Reshaping a minibinder against an Rce1 family protease

The surface this binder covers is built mostly from helices, with aromatic and aliphatic side chains interrupted by a few polar ones. It belongs to a type II CAAX prenyl endopeptidase Rce1 family protein from Janthinobacterium, and the sequence may be just one domain of it. All structures and effects on binding described here come from computer prediction, with no laboratory test behind them.

The target: MALFSSEQLGGSASASLKGASMTTIFWTVVVWAPLFETIIGQWLPLEVLRRYRGRTGYSLLASAALFSLLHVMGGSGILHASMTFIAGGFFAASYLTARSMGVAPAYVAAATAHACSNGLLLCLSLLFPGLE

The starting minibinder, 89 residues long: SEVEEVAEILADAFVSLDPDGQKEFADAFKIAVDLGAKKYGIDDDKIQKLLKELAEAAAKGDSDKAKKTFKKLFLELYDTGFFKKVFSF

Structure prediction before any mutation:
């Protein structure tokens, strides 16, 4: 029973939605949050850097850093912020991979990757509640 | 003041998008914030006013207005706890 403290994990999604129904949790965490967070975490920084001909590697890192910073502003601790930096890198990579097809496909790719990631984390937290 | 600096940087980023990008961002952002504010029970008339102003400024290509409005909107969302509730996951 080795558990991280809630302080080290930061503001987990389950903590911010205490008492909510599973339907509310699913819609908020897996559908709405990815759609909103992609707007300012990936769309905004990556389109700006693309317009200024930013290198792909630097653009990815800048987007991941912004994504993590937004979570720190939301109250995340160091462990959660580190996890969101890594996840933000994957979402930015998904965006950049699809960007040759246009902005809308890139947005959908990043939002879908984010939704799948949150969906997996939600499923794991339900199946293995002791791992939280 | 760190939050104000972040708001300024992101406002600069917003107005650095091309005109079509600004319109699309402002429209998408308005829809997403309206839904989120309702979801989290954030009843703040100033947010609604600023969202309308942002979309209008982007549509008109008024970059000075768009930047000022974005910064005010970001700070208001932070002050009402919107970002704390959204970025908890």
């Amino acid at each position: 029973m080795a558990l991280f403290s809630s302080e080290q994990l930061g503001g987990s999604a389950s903590a911010s939605l205490k008492g909510a129904s599973m339907t509310t949790i699913f819609w908020t965490v897996v559908v709405w949050a990815p759609l909103f967070e992609t707007i300012i975490g990936q769309w905004l920084p990556l389109e700006v850097l693309r317009r200024y001909r930013g290198r792909t590697g630097y653009s990815l890192l800048a987007s991941a850093a912004l994504f993590s910073l937004l979570h720190v502003m939301g109250g995340s601790g160091i462990l959660h912020a580190s996890m969101t930096f890594i996840a933000g890198g994957f979402f930015a990579a998904s965006y950049l991979t699809a960007r040759s097809m246009g902005v809308a496909p890139a947005y959908v790719a990043a939002a879908t990757a984010h939704a799948c990631s949150n969906g997996l984390l939600l499923c794991l937290s339900l199946l293995f509640p002791g791992l939280e | 003041s760190e939050v104000e600096e972040v708001a300024e940087i992101l406002a600069d980023a917003f107005v650095s998008l091309d005109p079509d990008g600004q319109k699309e961002f402002a429209d998408a952002f308005k829809i997403a914030v309206d839904l989120g504010a309702k979801k989290y029970g954030i009843d703040d008339d100033k947010i609604q006013k600023l969202l309308k102003e942002l979309a209008e400024a982007a549509a008109k290509g008024d970059s000075d207005k768009a930047k000022k409005t974005f910064k005010k909107l970001f700070l208001e969302l932070y002050d009402t706890g919107f970002f704390k509730k959204v970025f908890s996951f």

Each round changes the current lead, initially the starting design, and is judged against it. Changes are always in the binder, and the target's residues are marked as such.

Problem: Round 1 makes A32→S/L35→F in helix 2. A32 touches target F36 and hydrogen-bonds through its backbone to target W32, which L35 also meets. Is the variant predicted to bind more strongly or more weakly?

Solution: More strongly, and it becomes the current lead. Both positions keep their partners, while binder V6 picks up target L69. A phenyl ring may cover the tryptophan better than leucine does, but neither change is tested alone.

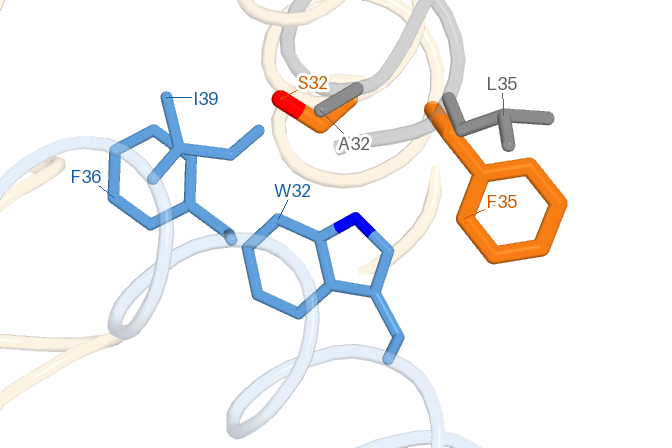
A32→S/L35→F beside target W32, F36 and I39, with old side chains gray, new ones orange and target residues blue. The close-ups each come from a single predicted structure, whose polar contacts are dashed; the text follows the consensus of the predictions, so the two can differ.

Problem: Round 2 makes S16→K/F74→W. Binder S16, in helix 1, meets target V48 and Y52, with a backbone hydrogen bond to target R51. F74, in helix 4, rests against target L70 and M73. Does the model see a stronger or a weaker candidate?

Solution: Neither; it seems equivalent, and the lead stays. K16 keeps serine's contacts. W74 additionally reaches target I40, but binder V33 and F87 lose target F36, which may offset the gain.

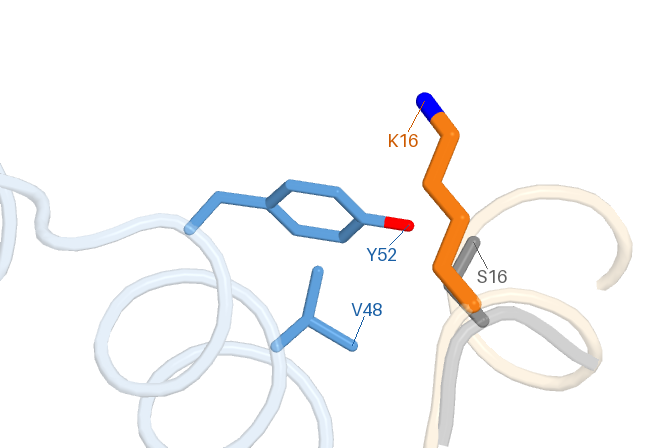
S16→K with target V48 and Y52.

Problem: Round 3 combines the same pair with a change in the C-terminal loop: S16→K/F74→W/S88→Q. S88 only grazes target A13, S16 and H80. What does this do to predicted binding?

Solution: It leaves it about unchanged, and the lead stays. Q88 forms a backbone hydrogen bond to target H80, yet comparison with round 2 suggests that glutamine adds little.

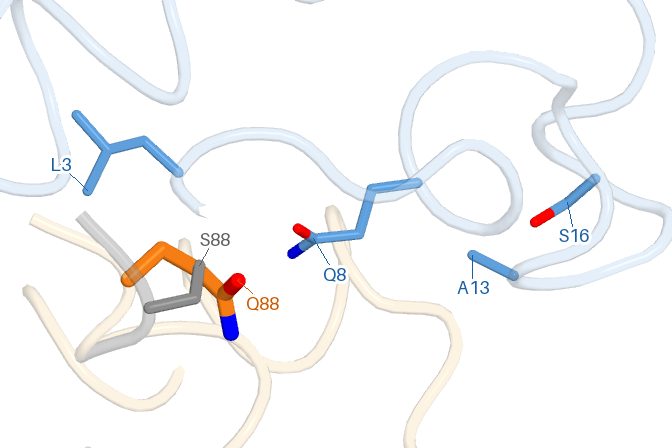
S88→Q with target L3, Q8, A13 and S16.

Problem: Round 4 makes K39→L/K84→D. K39, in helix 2, brushes target T28, and K84, in the C-terminal loop, lies against target G74. Which way does this push predicted binding?

Solution: Nowhere much, so neither change is kept. L39 settles against target T28 and W32, while D84 only skims the area around target G74. One contact may simply have been traded for another.

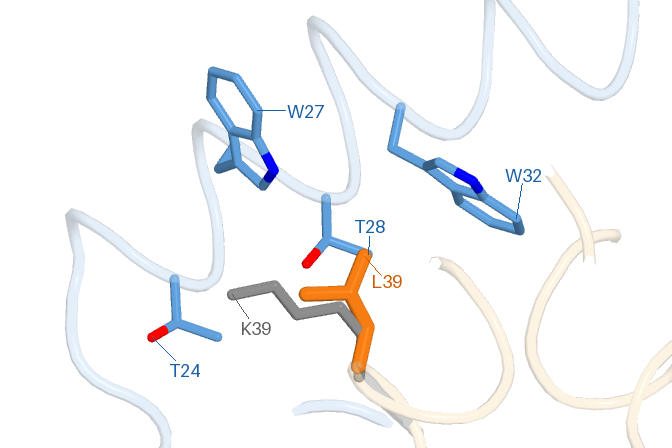
K39→L with target T24, W27, T28 and W32.

Problem: Round 5 makes A13→W/A28→L. Binder A13, in helix 1, touches target L44, and A28, in helix 2, touches target W43. What would you expect the model to say about binding?

Solution: A decline, and the variant is dropped. W13 adds target P45, V48 and L66, while L28 leaves target W43 for I39 and Y107. So much extra bulk may disturb the seating of the helices, despite the new contacts.

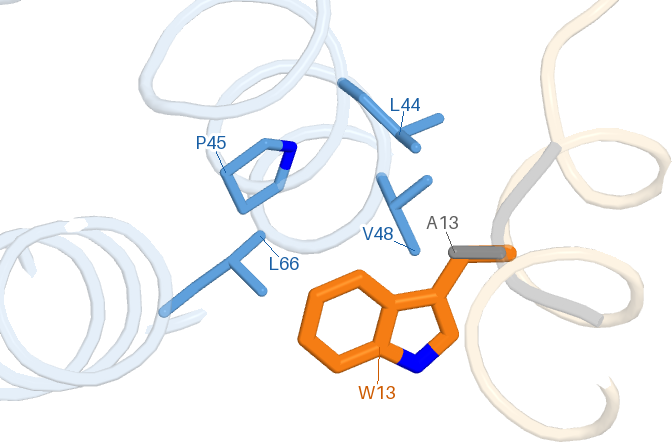
A13→W with target L44, P45, V48 and L66.

Problem: Round 6 makes S32→V/G36→F/F87→Y. In helix 2, S32 meets target W32 and F36, and G36 grazes target W32. Loop residue F87 nestles among target F36, E37, I40, L70 and H71. Is the predicted binder stronger or weaker?

Solution: Far weaker, and it is discarded. The model cannot place it reliably, so there are no new contacts to interpret. A ring replacing glycine could crowd the interface, or tyrosine's hydroxyl could fit poorly in a largely greasy pocket, but both are guesses.

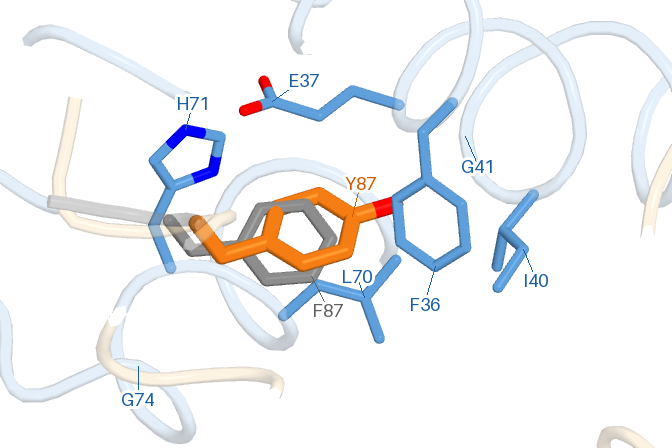
F87→Y with target F36, E37, I40, L70 and H71.

Problem: Round 7 makes I31→S/K84→D/K85→Y. I31, in helix 2, has no consistent target partner. In the loop, K84 touches target G74 and K85 brushes target S16. Does this look like a stronger or a weaker candidate in the model?

Solution: Stronger, and all three changes enter the current lead. D84 hydrogen-bonds to target S16, Y85 lies against target S16 and L17, and S31 still has no steady partner. Elsewhere, binder Y40 gains a hydrogen bond to target T28, and binder D18 meets target R51. Since K84→D brought no net gain in round 4, aspartate and tyrosine may anchor the loop together, though their shares are unknown.

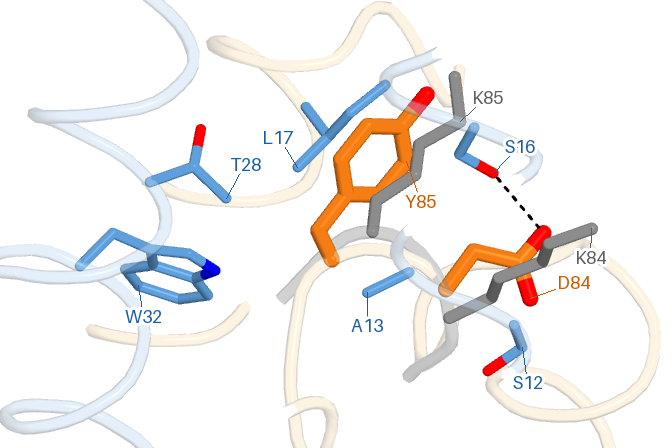
K84→D/K85→Y near target A13, S16, L17, T28 and W32, with the old binder laid onto the new pose.

Problem: Round 8 makes F29→L/V86→T. F29, in helix 2, contacts target F36 and I40, and loop residue V86 contacts target W32, A33, F36 and E37. How does predicted binding respond?

Solution: It is about unchanged, and the lead stays. L29 largely lets go, while T86 keeps target W32 and F36 and hydrogen-bonds to target E37. Threonine is shaped like valine but carries a hydroxyl, whose bond may compensate for the lost packing.

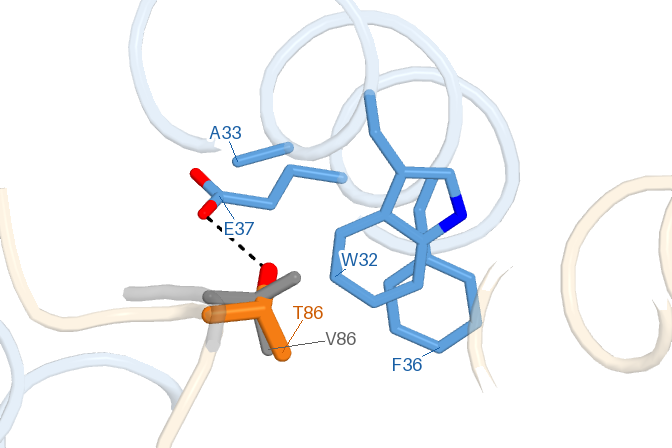
V86→T with target W32, A33, F36 and E37.

Problem: Round 9 makes K39→Q/Y85→K/F89→I. K39 now grazes target W27, Y85 covers target S16 and L17, and the terminal F89 contacts target V29, N118, L121 and L122. In which direction does predicted binding move?

Solution: Downward, so the lead stays. Q39 hydrogen-bonds to target T28, but binder Y40 loses that bond. K85 and I89 make backbone bonds to target S16 and H71 respectively, while giving up much of the rings' packing, and F87 loses its backbone bond to target E37. Removing the tyrosine may loosen the loop, though the three changes are not separated.

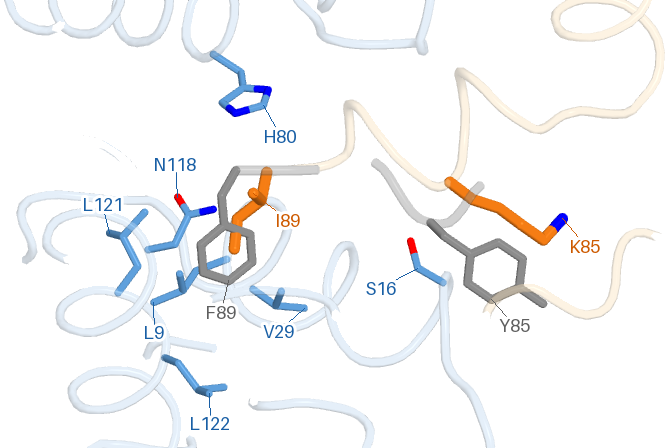
Y85→K/F89→I with target S16, V29, N118, L121 and L122.

Problem: Round 10 makes E2→D/V6→A/F89→L. In helix 1, E2 skims target V72 and M73, and V6 touches target L69 and M73. F89 sits in its patch around target V29 and L121. What outcome for binding would you expect from the model?

Solution: Essentially no change, and nothing is kept. D2 and A6 make only glancing contact, while L89 holds target V29, N118 and L121 and adds target F4. Both ends of the binder appear forgiving.

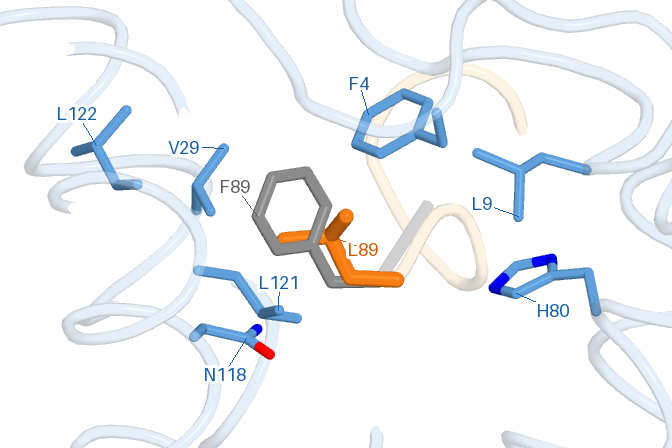
F89→L with target F4, V29, N118, L121 and L122.

Problem: Round 11 makes A28→D/G36→I/F82→L. A28 touches target W43, G36 grazes target W32, and loop residue F82 lies against target W32 and F36. Is this modelled as a stronger or a weaker binder?

Solution: A much weaker one, and it is dropped. D28 stays against target W43, I36 reaches target F36, and L82 nearly loses contact. Charge beside a greasy ring, crowding at the glycine and lost aromatic packing could each contribute.

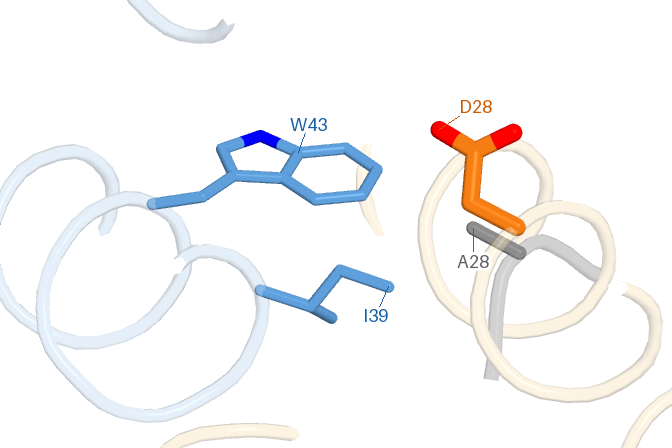
A28→D with target I39 and W43.

Problem: Round 12 makes E2→M/A13→L in helix 1. E2 is only just within reach of target V72 and M73, and binder A13 touches target L44. Is the predicted candidate stronger or weaker?

Solution: Neither, so the lead stays. M2 now rests on target V72 and M73, and L13 spans target L44, P45 and V48. Position 13 evidently has room for leucine, but the contacts do not explain why the extra packing earns nothing.

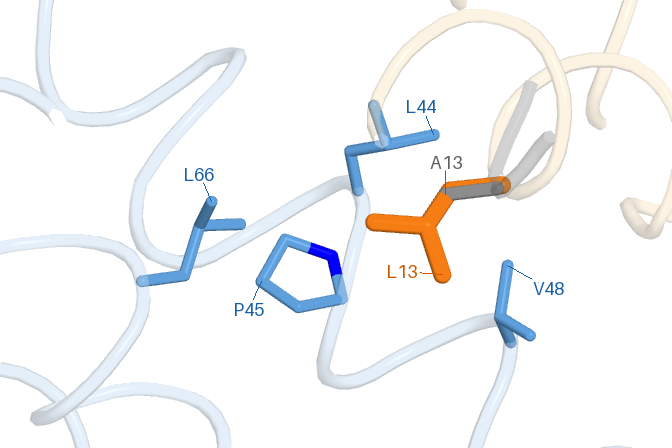
A13→L with target L44, P45, V48 and L66.

Problem: Round 13 makes Y85→M/S88→P in the C-terminal loop. Y85 lies against target S16 and L17, and S88 against target A13. What happens to predicted binding?

Solution: It is badly impaired, and the variant is discarded. Both new residues make only faint contact, V86 loses target A33, and F87 loses its backbone bond to target E37. Removing the ring while proline constrains the backbone may pull the loop out of position.

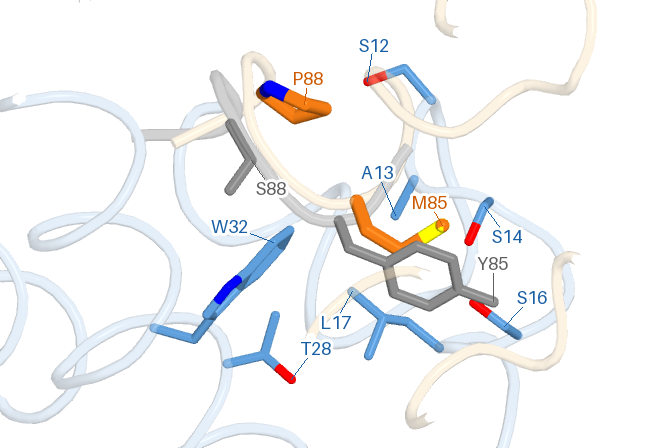
Y85→M/S88→P with target A13, S16, L17, T28 and W32.

Problem: Round 14 makes K39→Q/S88→A/F89→H. K39 brushes target W27, S88 touches target A13, and F89 meets target V29, N118, L121 and L122. Where does this take predicted binding?

Solution: It stays put, as does the lead. Q39 leans on target W27 and hydrogen-bonds to it, A88 keeps target A13, and H89 retains only target V29. The terminal packing thus looks dispensable here, which makes Y85→K a likelier cause of round 9's decline.

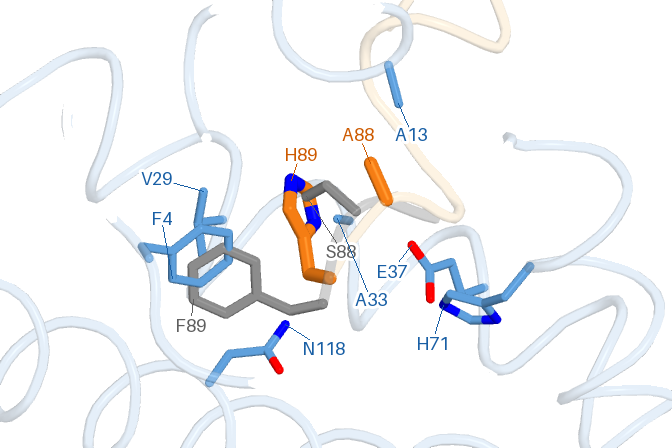
S88→A/F89→H with target A13, V29, E37, H71 and N118.

Problem: Round 15 makes F83→I/S88→A in the loop. F83 bridges target F36 and M73, and S88 touches target A13. What would you anticipate for computed binding?

Solution: A steep decline, so the lead stays. A88 keeps its partner, but I83 merely grazes target G74. Y85 also loses target L17, and F87 its bond to target E37. Since S88→A was tolerated in round 14, the missing phenylalanine is the likelier cause; its ring may brace the loop.

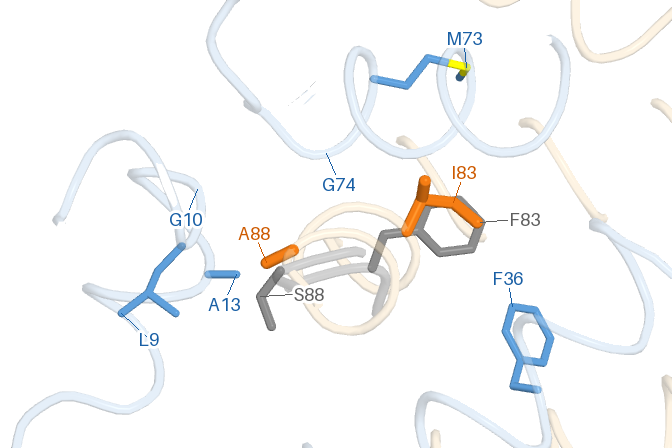
F83→I/S88→A with target A13, F36, M73 and G74.

Problem: Round 16 makes K39→P/D84→K. K39 lightly touches target W27 from helix 2, and D84 hydrogen-bonds to target S16. Is the result predicted to be a stronger or a weaker binder?

Solution: Far weaker, and it is dropped. P39 remains marginal, and K84 returns to target G74, giving up the hydrogen bond. That bond may matter with Y85 alongside, but proline can also distort a helix, so either change could be responsible.

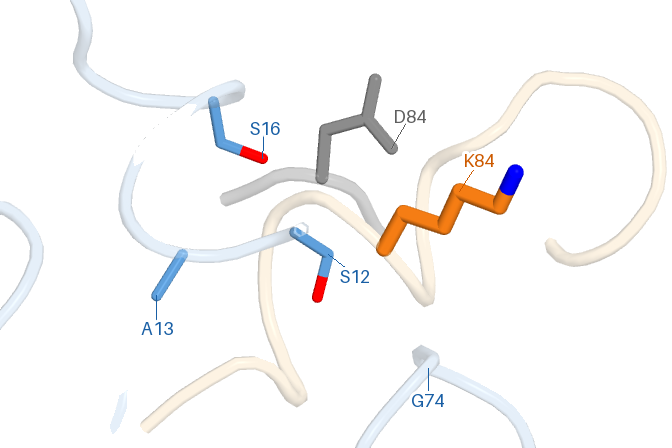
D84→K with target S12, A13, S16 and G74.

Problem: Round 17 makes L10→W/L17→I/F83→Y. L10, in helix 1, contacts target I40 and L66. Binder L17, in the following loop, meets target L44, E47 and V48, and F83 spans target F36 and M73. Does the model favor this candidate more or less?

Solution: Much less, and the lead stays. W10 adds target L44, P45 and L70, I17 keeps leucine's partners, and Y83 loses target M73. Binder V3 and V6 lose target M73 and L69 respectively, suggesting that tryptophan levers helix 1 away, though the tyrosine may also contribute.

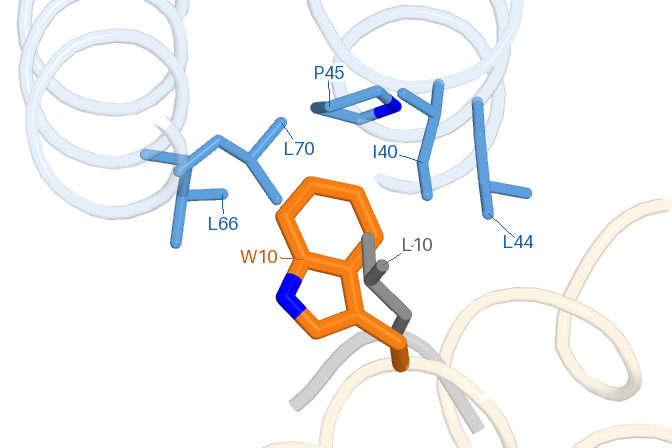
L10→W with target I40, L44, P45, L66 and L70.

The overall best is the round 7 design, carrying I31→S/A32→S/L35→F/K84→D/K85→Y. Its modelled interface is confident, and it is predicted to bind far better than the starting design.

Its sequence: SEVEEVAEILADAFVSLDPDGQKEFADAFKSSVDFGAKKYGIDDDKIQKLLKELAEAAAKGDSDKAKKTFKKLFLELYDTGFFDYVFSF

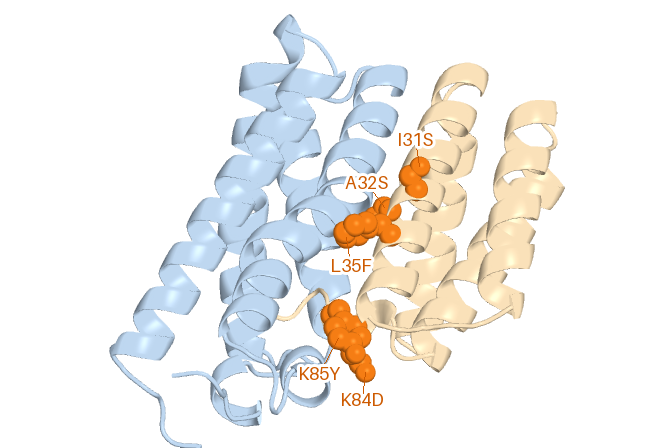
The whole final complex, with the target pale blue, the binder pale orange and side chains that differ from the start as orange spheres.

For this target, the predictions favor a broad hydrophobic face with a few well-placed polar anchors. On the binder's helical side, L10 and L17 supply medium aliphatic chains for target I40, L44, V48 and L66, F25 covers target I39, I40 and L44, and F35 and Y40 offer rings to target W32. The C-terminal loop appears especially sensitive. There the predictions favor phenylalanines at binder positions 82, 83 and 87 around target F36, a valine-sized residue at 86, and D84 with Y85 at target S16 and L17. Binder positions 2, 6, 16, 74 and 89 seem more flexible.

Most changes come in groups, so the cautions are inferences. The predictions favor keeping binder positions 28 and 36 small, and avoiding tryptophan at 10 or 13, proline at 39 or 88, and replacement of F83 or Y85. They also favor preserving the backbone bond from binder F87 to target E37, which disappears in several weaker variants, over adding bulk just to reach more of the target.